# Side-chain swaps in a minibinder against HisH

Target, the bacterial imidazole glycerol phosphate synthase subunit HisH: MIGIIDYGAGNLRSVKKAIDFLNIDNVIIQSQADFTEHIEKIILPGVGSFGAAVETMKAKKLYDPVAEWLAADQPFLGICLGMQMLFGDSEESPGVKGFDVFHGNIPQFTQGKVPQIGWNQVQHTRFTPLFEGIADNAFFYFLHGYYVNPESPEVAIAATDYGITYTSAVQKGRIYGVQFHPEKSSDVGIQLLRNWVTLC

Starting binder, 78 residues: NQKVKDLVKDFLEDIKNMPKKILLDGLDGVTEDSTIDDLIDKAIEMFIDGYKEYTKYSDDGLEKYSREELKELFKEYR

Predicted starting complex, target first:
């Protein structure tokens, strides 16, 4: 069963609709008690401010259970801000700590218009089951002003050009993050979610 | 403001230069019978949804616009 973390993210409904469309059993996780033995994989959605999201997760007592899940290398997908929270901190919210699964920084775009809104290509930079059956340089929907810059290049599984080339997806063990929105990317997005559920 | 006008112009240029197949694969509620104008209209709706969602939570200096105001900007550059 897939758990979808509900700290109030704006894309929660879109993520749930995408998983429901796949006919995959899923539940909304709103508290620590919702982390039952039936939860096999979790999705952390997110749009908006890094600091506000981290503070809200702490206020709802969701931060520690998610941190424990990540520390155990259990299957995880972070979408957009949910991926960024896998890093230790963000230039968007100085002094606010993320989960620190990945090391690096999260700067704002300076070479393109902010935010990046719309379809852009996702270049596969390393083999991953996440991209099974997805064409290299396929278009996904992006909506963000900050981007992850991993310290270790081996965690990057995808890159995207937007004035600069930046990391658009990461993987470490069973923990995945994507900067784009598969829940808003129609057929290719649905395929990526299916791959994550069935192959990751 | 000029930031949102630039975003609108760049988005329109990007989708006008996209192959129809890419738009069909990336948009909901469209079919192979959809005209290119229908696909552009759907893509504009998706931009507007995204812009409004982003500006709801972001404090990076973008102004909040209504759907009608964003549609008028798109008409200006279309």
């Amino acid at each position: 069963m897939i758990g979808i973390i509900d700290y109030g993210a704006g894309n929660l409904r879109s993520v749930k609709k995408a998983i429901d469309f796949l006919n995959i059993d899923n539940v909304i996780i709103q508290s620590q008690a919702d982390f039952t033995e039936h939860i096999e994989k979790i999705i952390l959605p997110g749009v908006g401010s890094f600091g506000a999201a981290v503070e809200t997760m702490k206020a709802k007592k969701l931060y520690d259970p998610v941190a424990e899940w990540l520390a155990a290398d259990q299957p995880f997908l972070g979408i957009c801000l949910g991926m960024q929270m896998l890093f230790g901190d963000s230039e968007e919210s100085p002094g606010v700590k993320g989960f620190d699964v990945f090391h690096g920084n999260i700067p704002q775009f300076t070479q393109g218009k902010v935010p990046q809104i719309g379809w852009n290509q996702v270049q596969h930079t390393r083999f991953t089951p996440l991209f099974e059956g997805i064409a290299d340089n396929a278009f996904f929907y992006f909506l963000h002003g900050y981007y992850v810059n991993p310290e270790s290049p081996e965690v990057a599984i995808a890159a995207t050009d937007y004035g600069i080339t930046y990391t658009s997806a990461v993987q470490k063990g069973r923990i995945y993050g994507v900067q784009f929105h598969p829940e808003k990317s129609s057929d290719v997005g649905i395929q990526l979610l299916r791959n994550w559920v069935t192959l990751c | 403001n000029q930031k949102v006008k630039d975003l609108v112009k760049d988005f329109l240029e990007d989708i006008k230069n996209m192959p129809k197949k890419i738009l069909l694969d990336g948009l909901d509620g469209v079919t192979e019978d959809s005209t290119i104008d229908d696909l552009i209209d759907k893509a504009i709706e998706m931009f507007i949804d995204g812009y409004k969602e982003y500006t709801k939570y972001s404090d990076d200096g973008l102004e909040k616009y209504s759907r009608e105001e964003l549609k008028e900007l798109f008409k200006e550059y279309r």

The site on HisH includes three aromatic strand residues, Trp119, Phe139 and Tyr141. Loops supply the rest, including the stretch from Lys113 to Gly118, the nonpolar Val47 and Leu143, and the polar Ser49, Lys184 and Ser186.

In the starting binder, helix 1 runs from target Lys113 to Trp119, and helix 2 and the following loop meet target Phe139 and Ser186. Helix 3 stretches from target Trp119 toward Val47. Nothing here is measured experimentally: structures and binding effects are both computational predictions.

## Round 1: Met46Tyr

Benchmarked against the starting design, the Met46Tyr variant ranks higher for predicted binding. On binder helix 3, Met46 lies against target Trp119, Tyr141 and Lys184, and its backbone hydrogen-bonds to Tyr141. Tyrosine keeps all of this except the Lys184 contact, and its flat ring plausibly suits the aromatic neighbours better than a flexible chain does.

Binder Asp25 also loses both a backbone hydrogen bond and a like-charge approach to target Asp187, so the ring may not be the whole explanation. Tyr46 is carried forward.

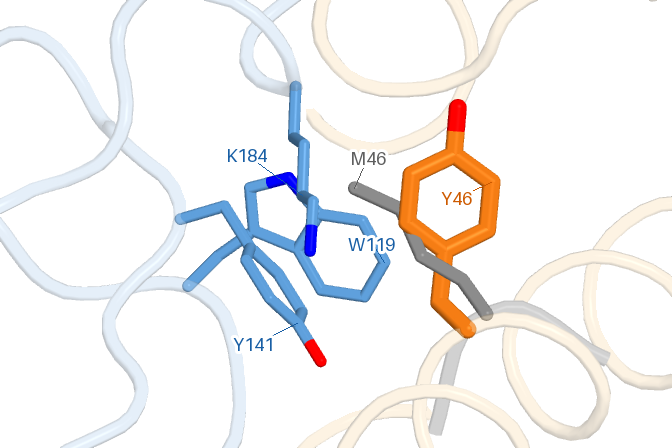
Met46Tyr beside target Trp119, Tyr141 and Lys184, with the old side chain in gray, the new one in orange and target residues in blue. Each close-up shows one of several predicted models, with close polar atoms joined by dashes; the description keeps to bonds found in a majority of the models.

## Round 2: Asp6Glu

For Asp6Glu, computed binding comes out about level with the best design so far. Either acid at this helix 1 position rests against target Lys113. The extra methylene preserves the charge and finds no new partner, so Asp6 stays.

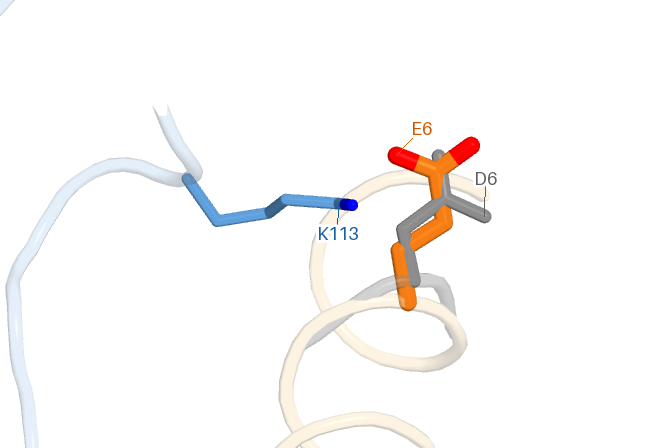
Asp6Glu beside target Lys113.

## Round 3: Glu53Leu

The prediction for Glu53Leu against HisH: favorable. Glu53, on binder helix 3, forms a salt bridge with target Lys184 in the starting model, but by this round it only touches Val47. Leucine keeps that contact and adds target Gly10 and Leu143. A branched hydrocarbon probably suits this nonpolar patch better than a carboxylate, which is costly to shield from water.

Nearby, binder Tyr57 trades its contact with target Gly48 for a backbone-to-backbone hydrogen bond with Ser49. Leu53 joins Tyr46 in the best design so far.

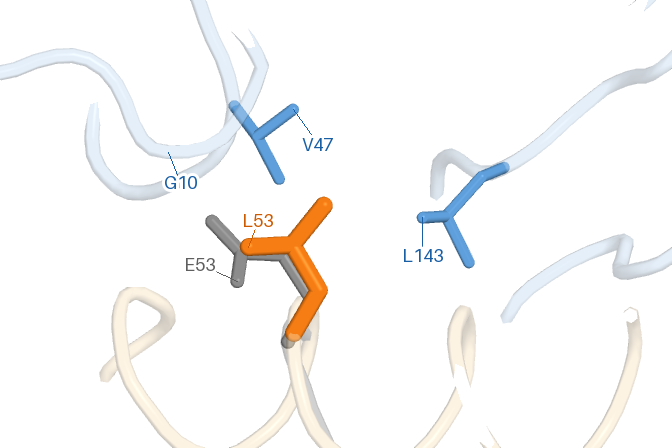
Glu53Leu with target Gly10, Val47 and Leu143.

## Round 4: Tyr54Trp

Tyr54Trp may leave the binder about as potent as the best design so far, going by the prediction. On helix 3, Tyr54 sits against target Pro115, Leu143 and His144. Tryptophan covers the same residues and extends to Gly145, but the added reach brings no evident benefit. Tyr54 stays.

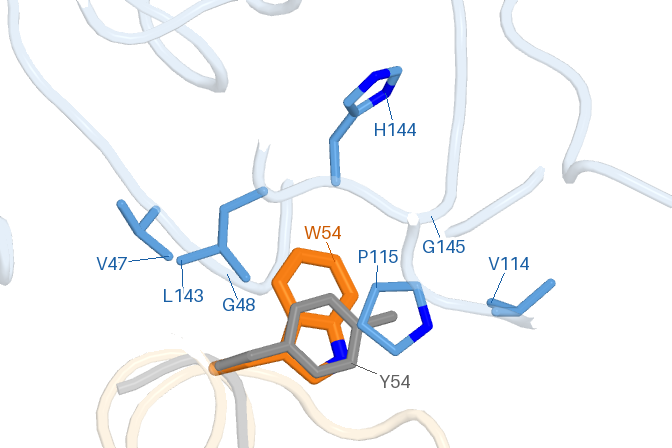
Tyr54Trp among target residues including Pro115, Leu143, His144 and Gly145.

## Round 5: Tyr57Gln

After Tyr57Gln, the binder is expected to show much the same affinity as the best design so far. The helix 3 tyrosine leans on target Gly10, whereas glutamine hydrogen-bonds to the backbone of target Gly8 and Gly10. Both keep the main-chain bond to target Ser49. Polar contacts seem to replace packing at about equal value, and Tyr57 is retained.

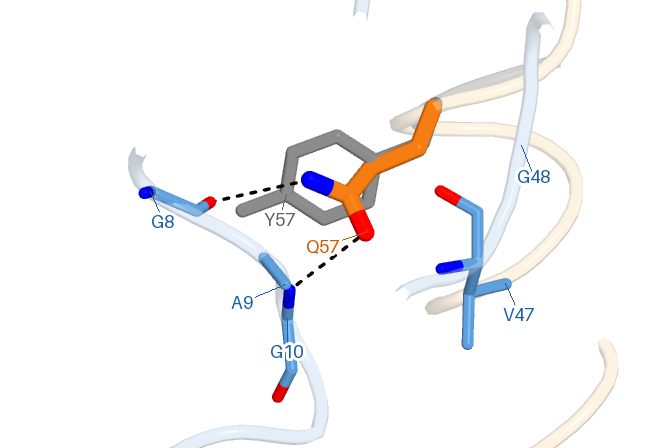
Tyr57Gln with target Gly8, Ala9, Gly10, Val47 and Gly48.

## Round 6: Leu53Phe

Set against the best design so far, Leu53Phe ranks far lower for predicted binding. Phenylalanine still meets target Gly10 and Val47 but loses Leu143, and binder Leu7 comes off target Pro115. Hydrophobicity alone is evidently not enough at this helix 3 position. The larger, rigid ring probably cannot settle where leucine fits, so Leu53 stays.

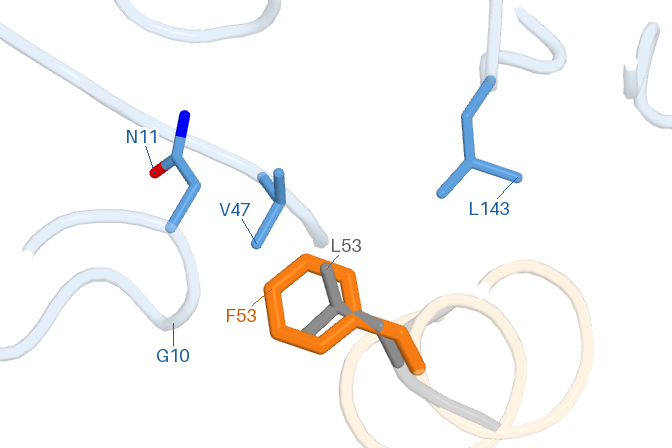
Leu53Phe with target Gly10, Asn11, Val47 and Leu143.

## Round 7: Tyr46Trp

Modelled binding for Tyr46Trp shows a large loss relative to the best design so far. Tryptophan keeps target Trp119 and Tyr141 as neighbours and reaches Lys184, but the backbone hydrogen bond to Tyr141 disappears. Binder Met18 also loses touch with target Trp119.

Methionine and tyrosine both allow that hydrogen bond, which suggests that the bulkier indole disturbs the seating of helix 3. Tyr46 is kept.

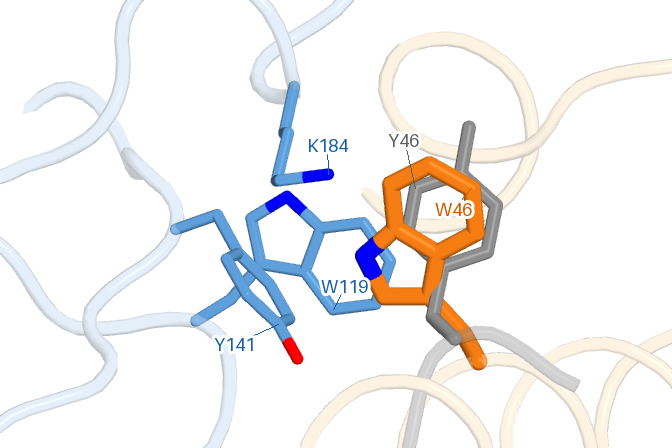
Tyr46Trp with target Trp119, Tyr141 and Lys184.

## Round 8: Asp28Gly

The computed effect of Asp28Gly on HisH binding: unfavorable. Asp28, in the binder loop after helix 2, hydrogen-bonds to target Ser186, while glycine only grazes it. The missing bond is the likeliest cause, perhaps along with a looser loop. Binder Leu7 also loses its contact with target Pro115. Asp28 stays.

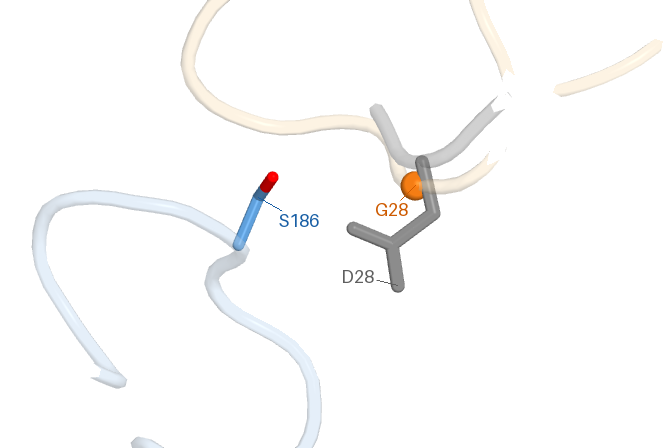
Asp28Gly beside target Ser186.

## Round 9: Ala43Ile

Ala43Ile is predicted to render the binder far less potent than the best design so far. The small Ala43 on helix 3 sits directly against target Trp119. Isoleucine holds no lasting contact with the target, and binder Phe11 loses both Gly118 and Trp119 of HisH. The larger, β-branched side chain probably crowds the binder residues gathered around the tryptophan. Ala43 is retained.

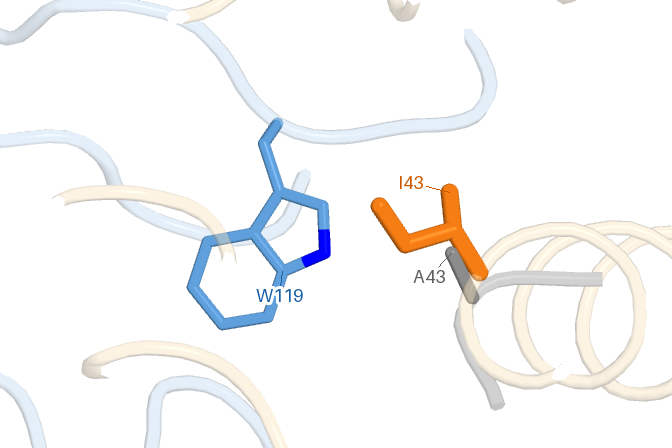
Ala43Ile beside target Trp119.

## Round 10: Gly26Ile

After Gly26Ile, the binder is expected to gain affinity over the best design so far. Gly26, on helix 2, only brushes target Trp119, Lys184 and Ser186. Isoleucine lies against both Trp119 and Phe139, apparently filling space beside these target rings that glycine leaves empty.

Binder Asp28 gains packing against target Ser186, while binder Met18 gives up Trp119, so that methionine contact appears dispensable. Ile26 is carried forward with Tyr46 and Leu53.

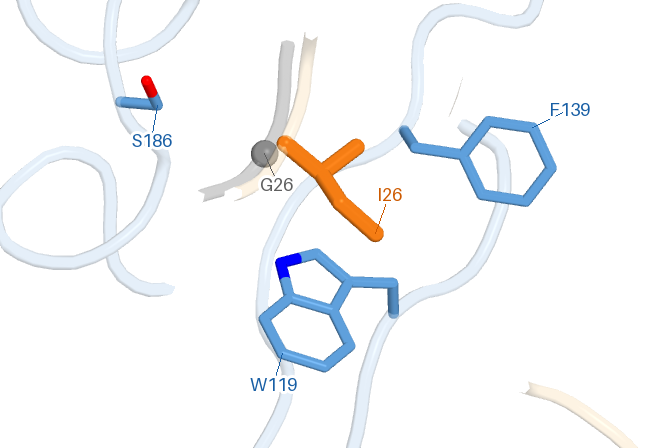
Gly26Ile with target Trp119, Phe139 and Ser186.

## Round 11: Tyr65Met

Compared with the best design so far, Tyr65Met ranks about equally for predicted binding. Neither side chain at this binder loop position stays in contact with HisH, which probably explains the indifference. Tyr65 remains.

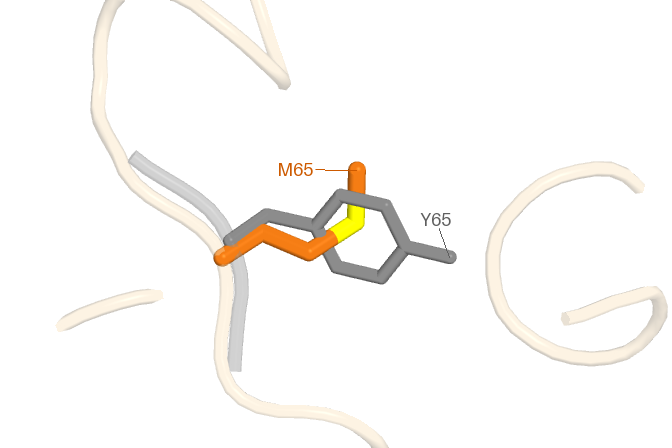
Tyr65Met, with no target residue near enough to be drawn.

## Round 12: Ala43Ile alongside Ile26

With Ile26 now present, Ala43Ile gives a large loss in computed binding relative to the best design so far. This time isoleucine does touch target Trp119, as alanine does. However, binder Phe11 again loses target Gly118 and Trp119, and binder Ile15 loses Trp119 too. Binder Asp28 comes near the like-charged target Asp187, and a new contact between binder Leu62 and target Pro115 does not compensate.

The common feature of both attempts is that helix 1 loses contact with the tryptophan, which supports the idea of crowding. Ala43 stays.

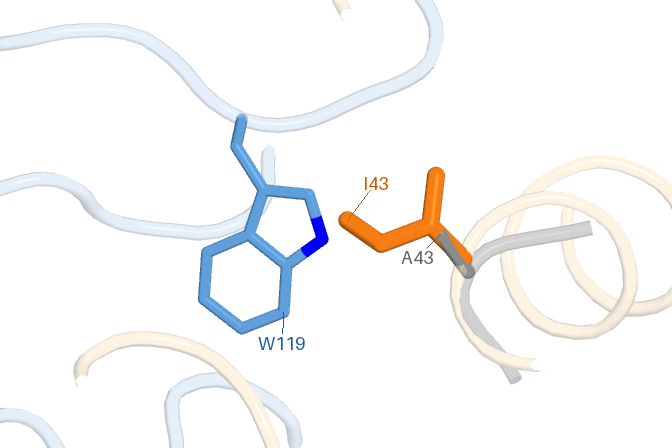
Ala43Ile in the Ile26 design, beside target Trp119.

## Round 13: Tyr54Trp alongside Ile26

The prediction for Tyr54Trp on the best design so far: essentially no effect. Tryptophan again adds target Gly145 to the tyrosine's contacts with Pro115, Leu143 and His144. Here binder Leu7 also loses target Val114 and Pro115. Since round 4 is neutral without that loss, neither change seems to count for much. Tyr54 is kept.

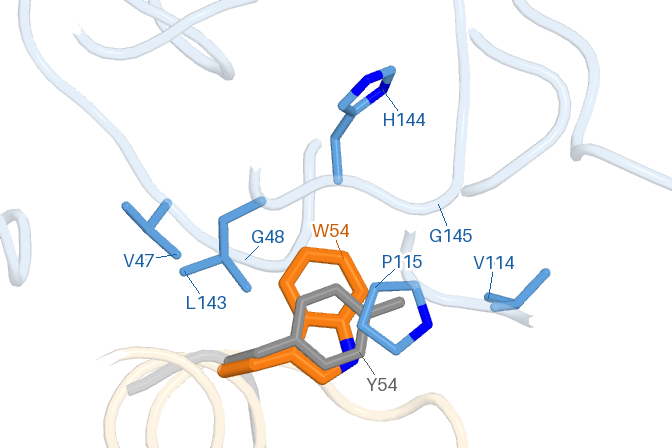
Tyr54Trp in the Ile26 design, among target residues including Val114, Pro115, Leu143, His144 and Gly145.

## Round 14: Tyr57Glu

As modelled, Tyr57Glu may leave the binder about as potent as the best design so far. Glutamate touches target Val47 in place of Gly10 and preserves the main-chain hydrogen bond to Ser49. Tyrosine, glutamine and glutamate all share that bond, which may be why this helix 3 position tolerates such different chemistry. Tyr57 stays.

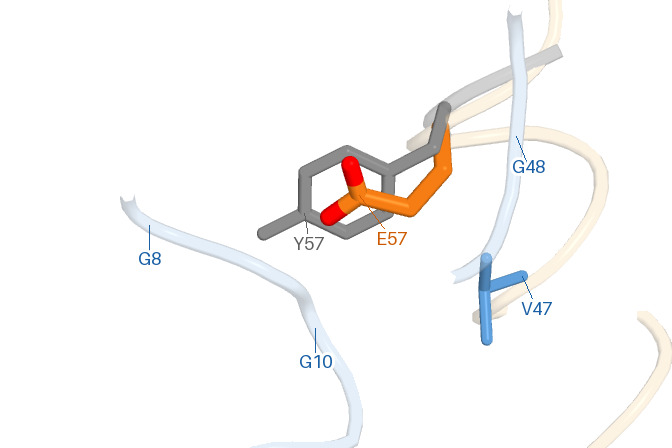
Tyr57Glu with target Gly8, Gly10, Val47 and Gly48.

## Round 15: Lys3Arg

After Lys3Arg, predicted affinity is roughly on a par with the best design so far. Lys3, on binder helix 1, has no persistent target partner, while arginine hydrogen-bonds to the backbone of target Val114. The contacts do not explain why this added bond brings no gain. Lys3 is retained.

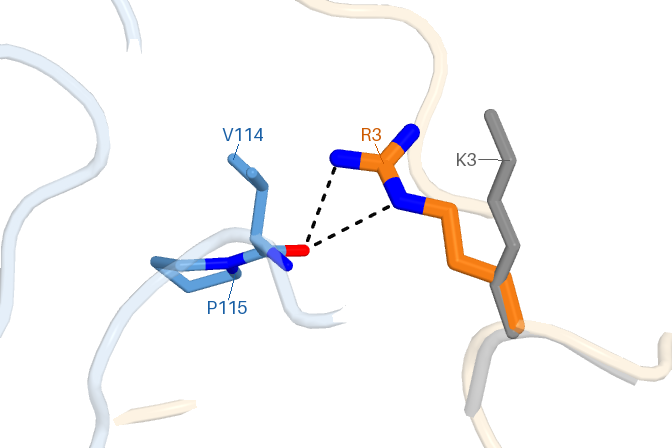
Lys3Arg with target Val114 and Pro115.

## The final design

The best design overall carries Gly26Ile, Met46Tyr and Glu53Leu. Its predicted binding is far better than that of the start, and its interface is modelled with confidence.

Final sequence: NQKVKDLVKDFLEDIKNMPKKILLDILDGVTEDSTIDDLIDKAIEYFIDGYKLYTKYSDDGLEKYSREELKELFKEYR

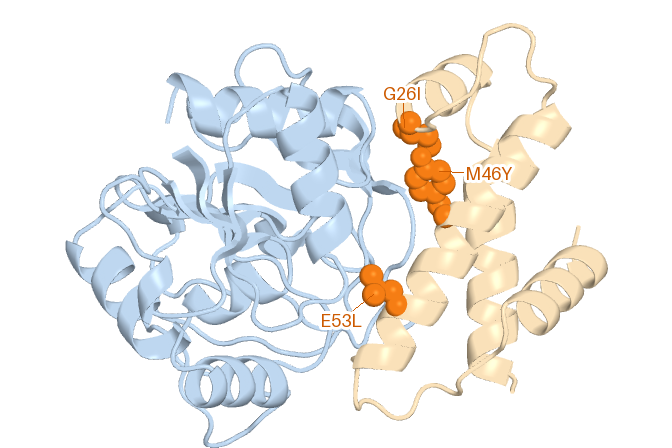
The whole final complex, with HisH in pale blue, the binder in pale orange and the side chains that differ from the start as orange spheres.

## What HisH wants from a binder

The predictions favor a close-fitting nonpolar cover over target Trp119, supplied by binder Phe11, Ile15, Ile26, Leu27, Ala43 and Tyr46. Binder Met18, Ile22 and Ile26 extend it across target Phe139. The preferred size varies by position: 26 benefits from a branched hydrophobic side chain, 43 does far better with a small one, and 46 does best with tyrosine, its backbone bonded to target Tyr141.

Further along helix 3, the models favor a medium-sized aliphatic residue, leucine, at binder position 53, facing target Gly10, Val47 and Leu143. At position 28 they favor a side chain such as aspartate that can hydrogen-bond to target Ser186. Position 54 accepts either tyrosine or tryptophan, and positions 3, 6, 57 and 65 are indifferent to the swaps tried, even when these add hydrogen bonds.

The predictions argue against removing the Asp28 side chain, and most strongly against extra bulk where the fit already seems snug: isoleucine at 43, tryptophan at 46 and phenylalanine at 53.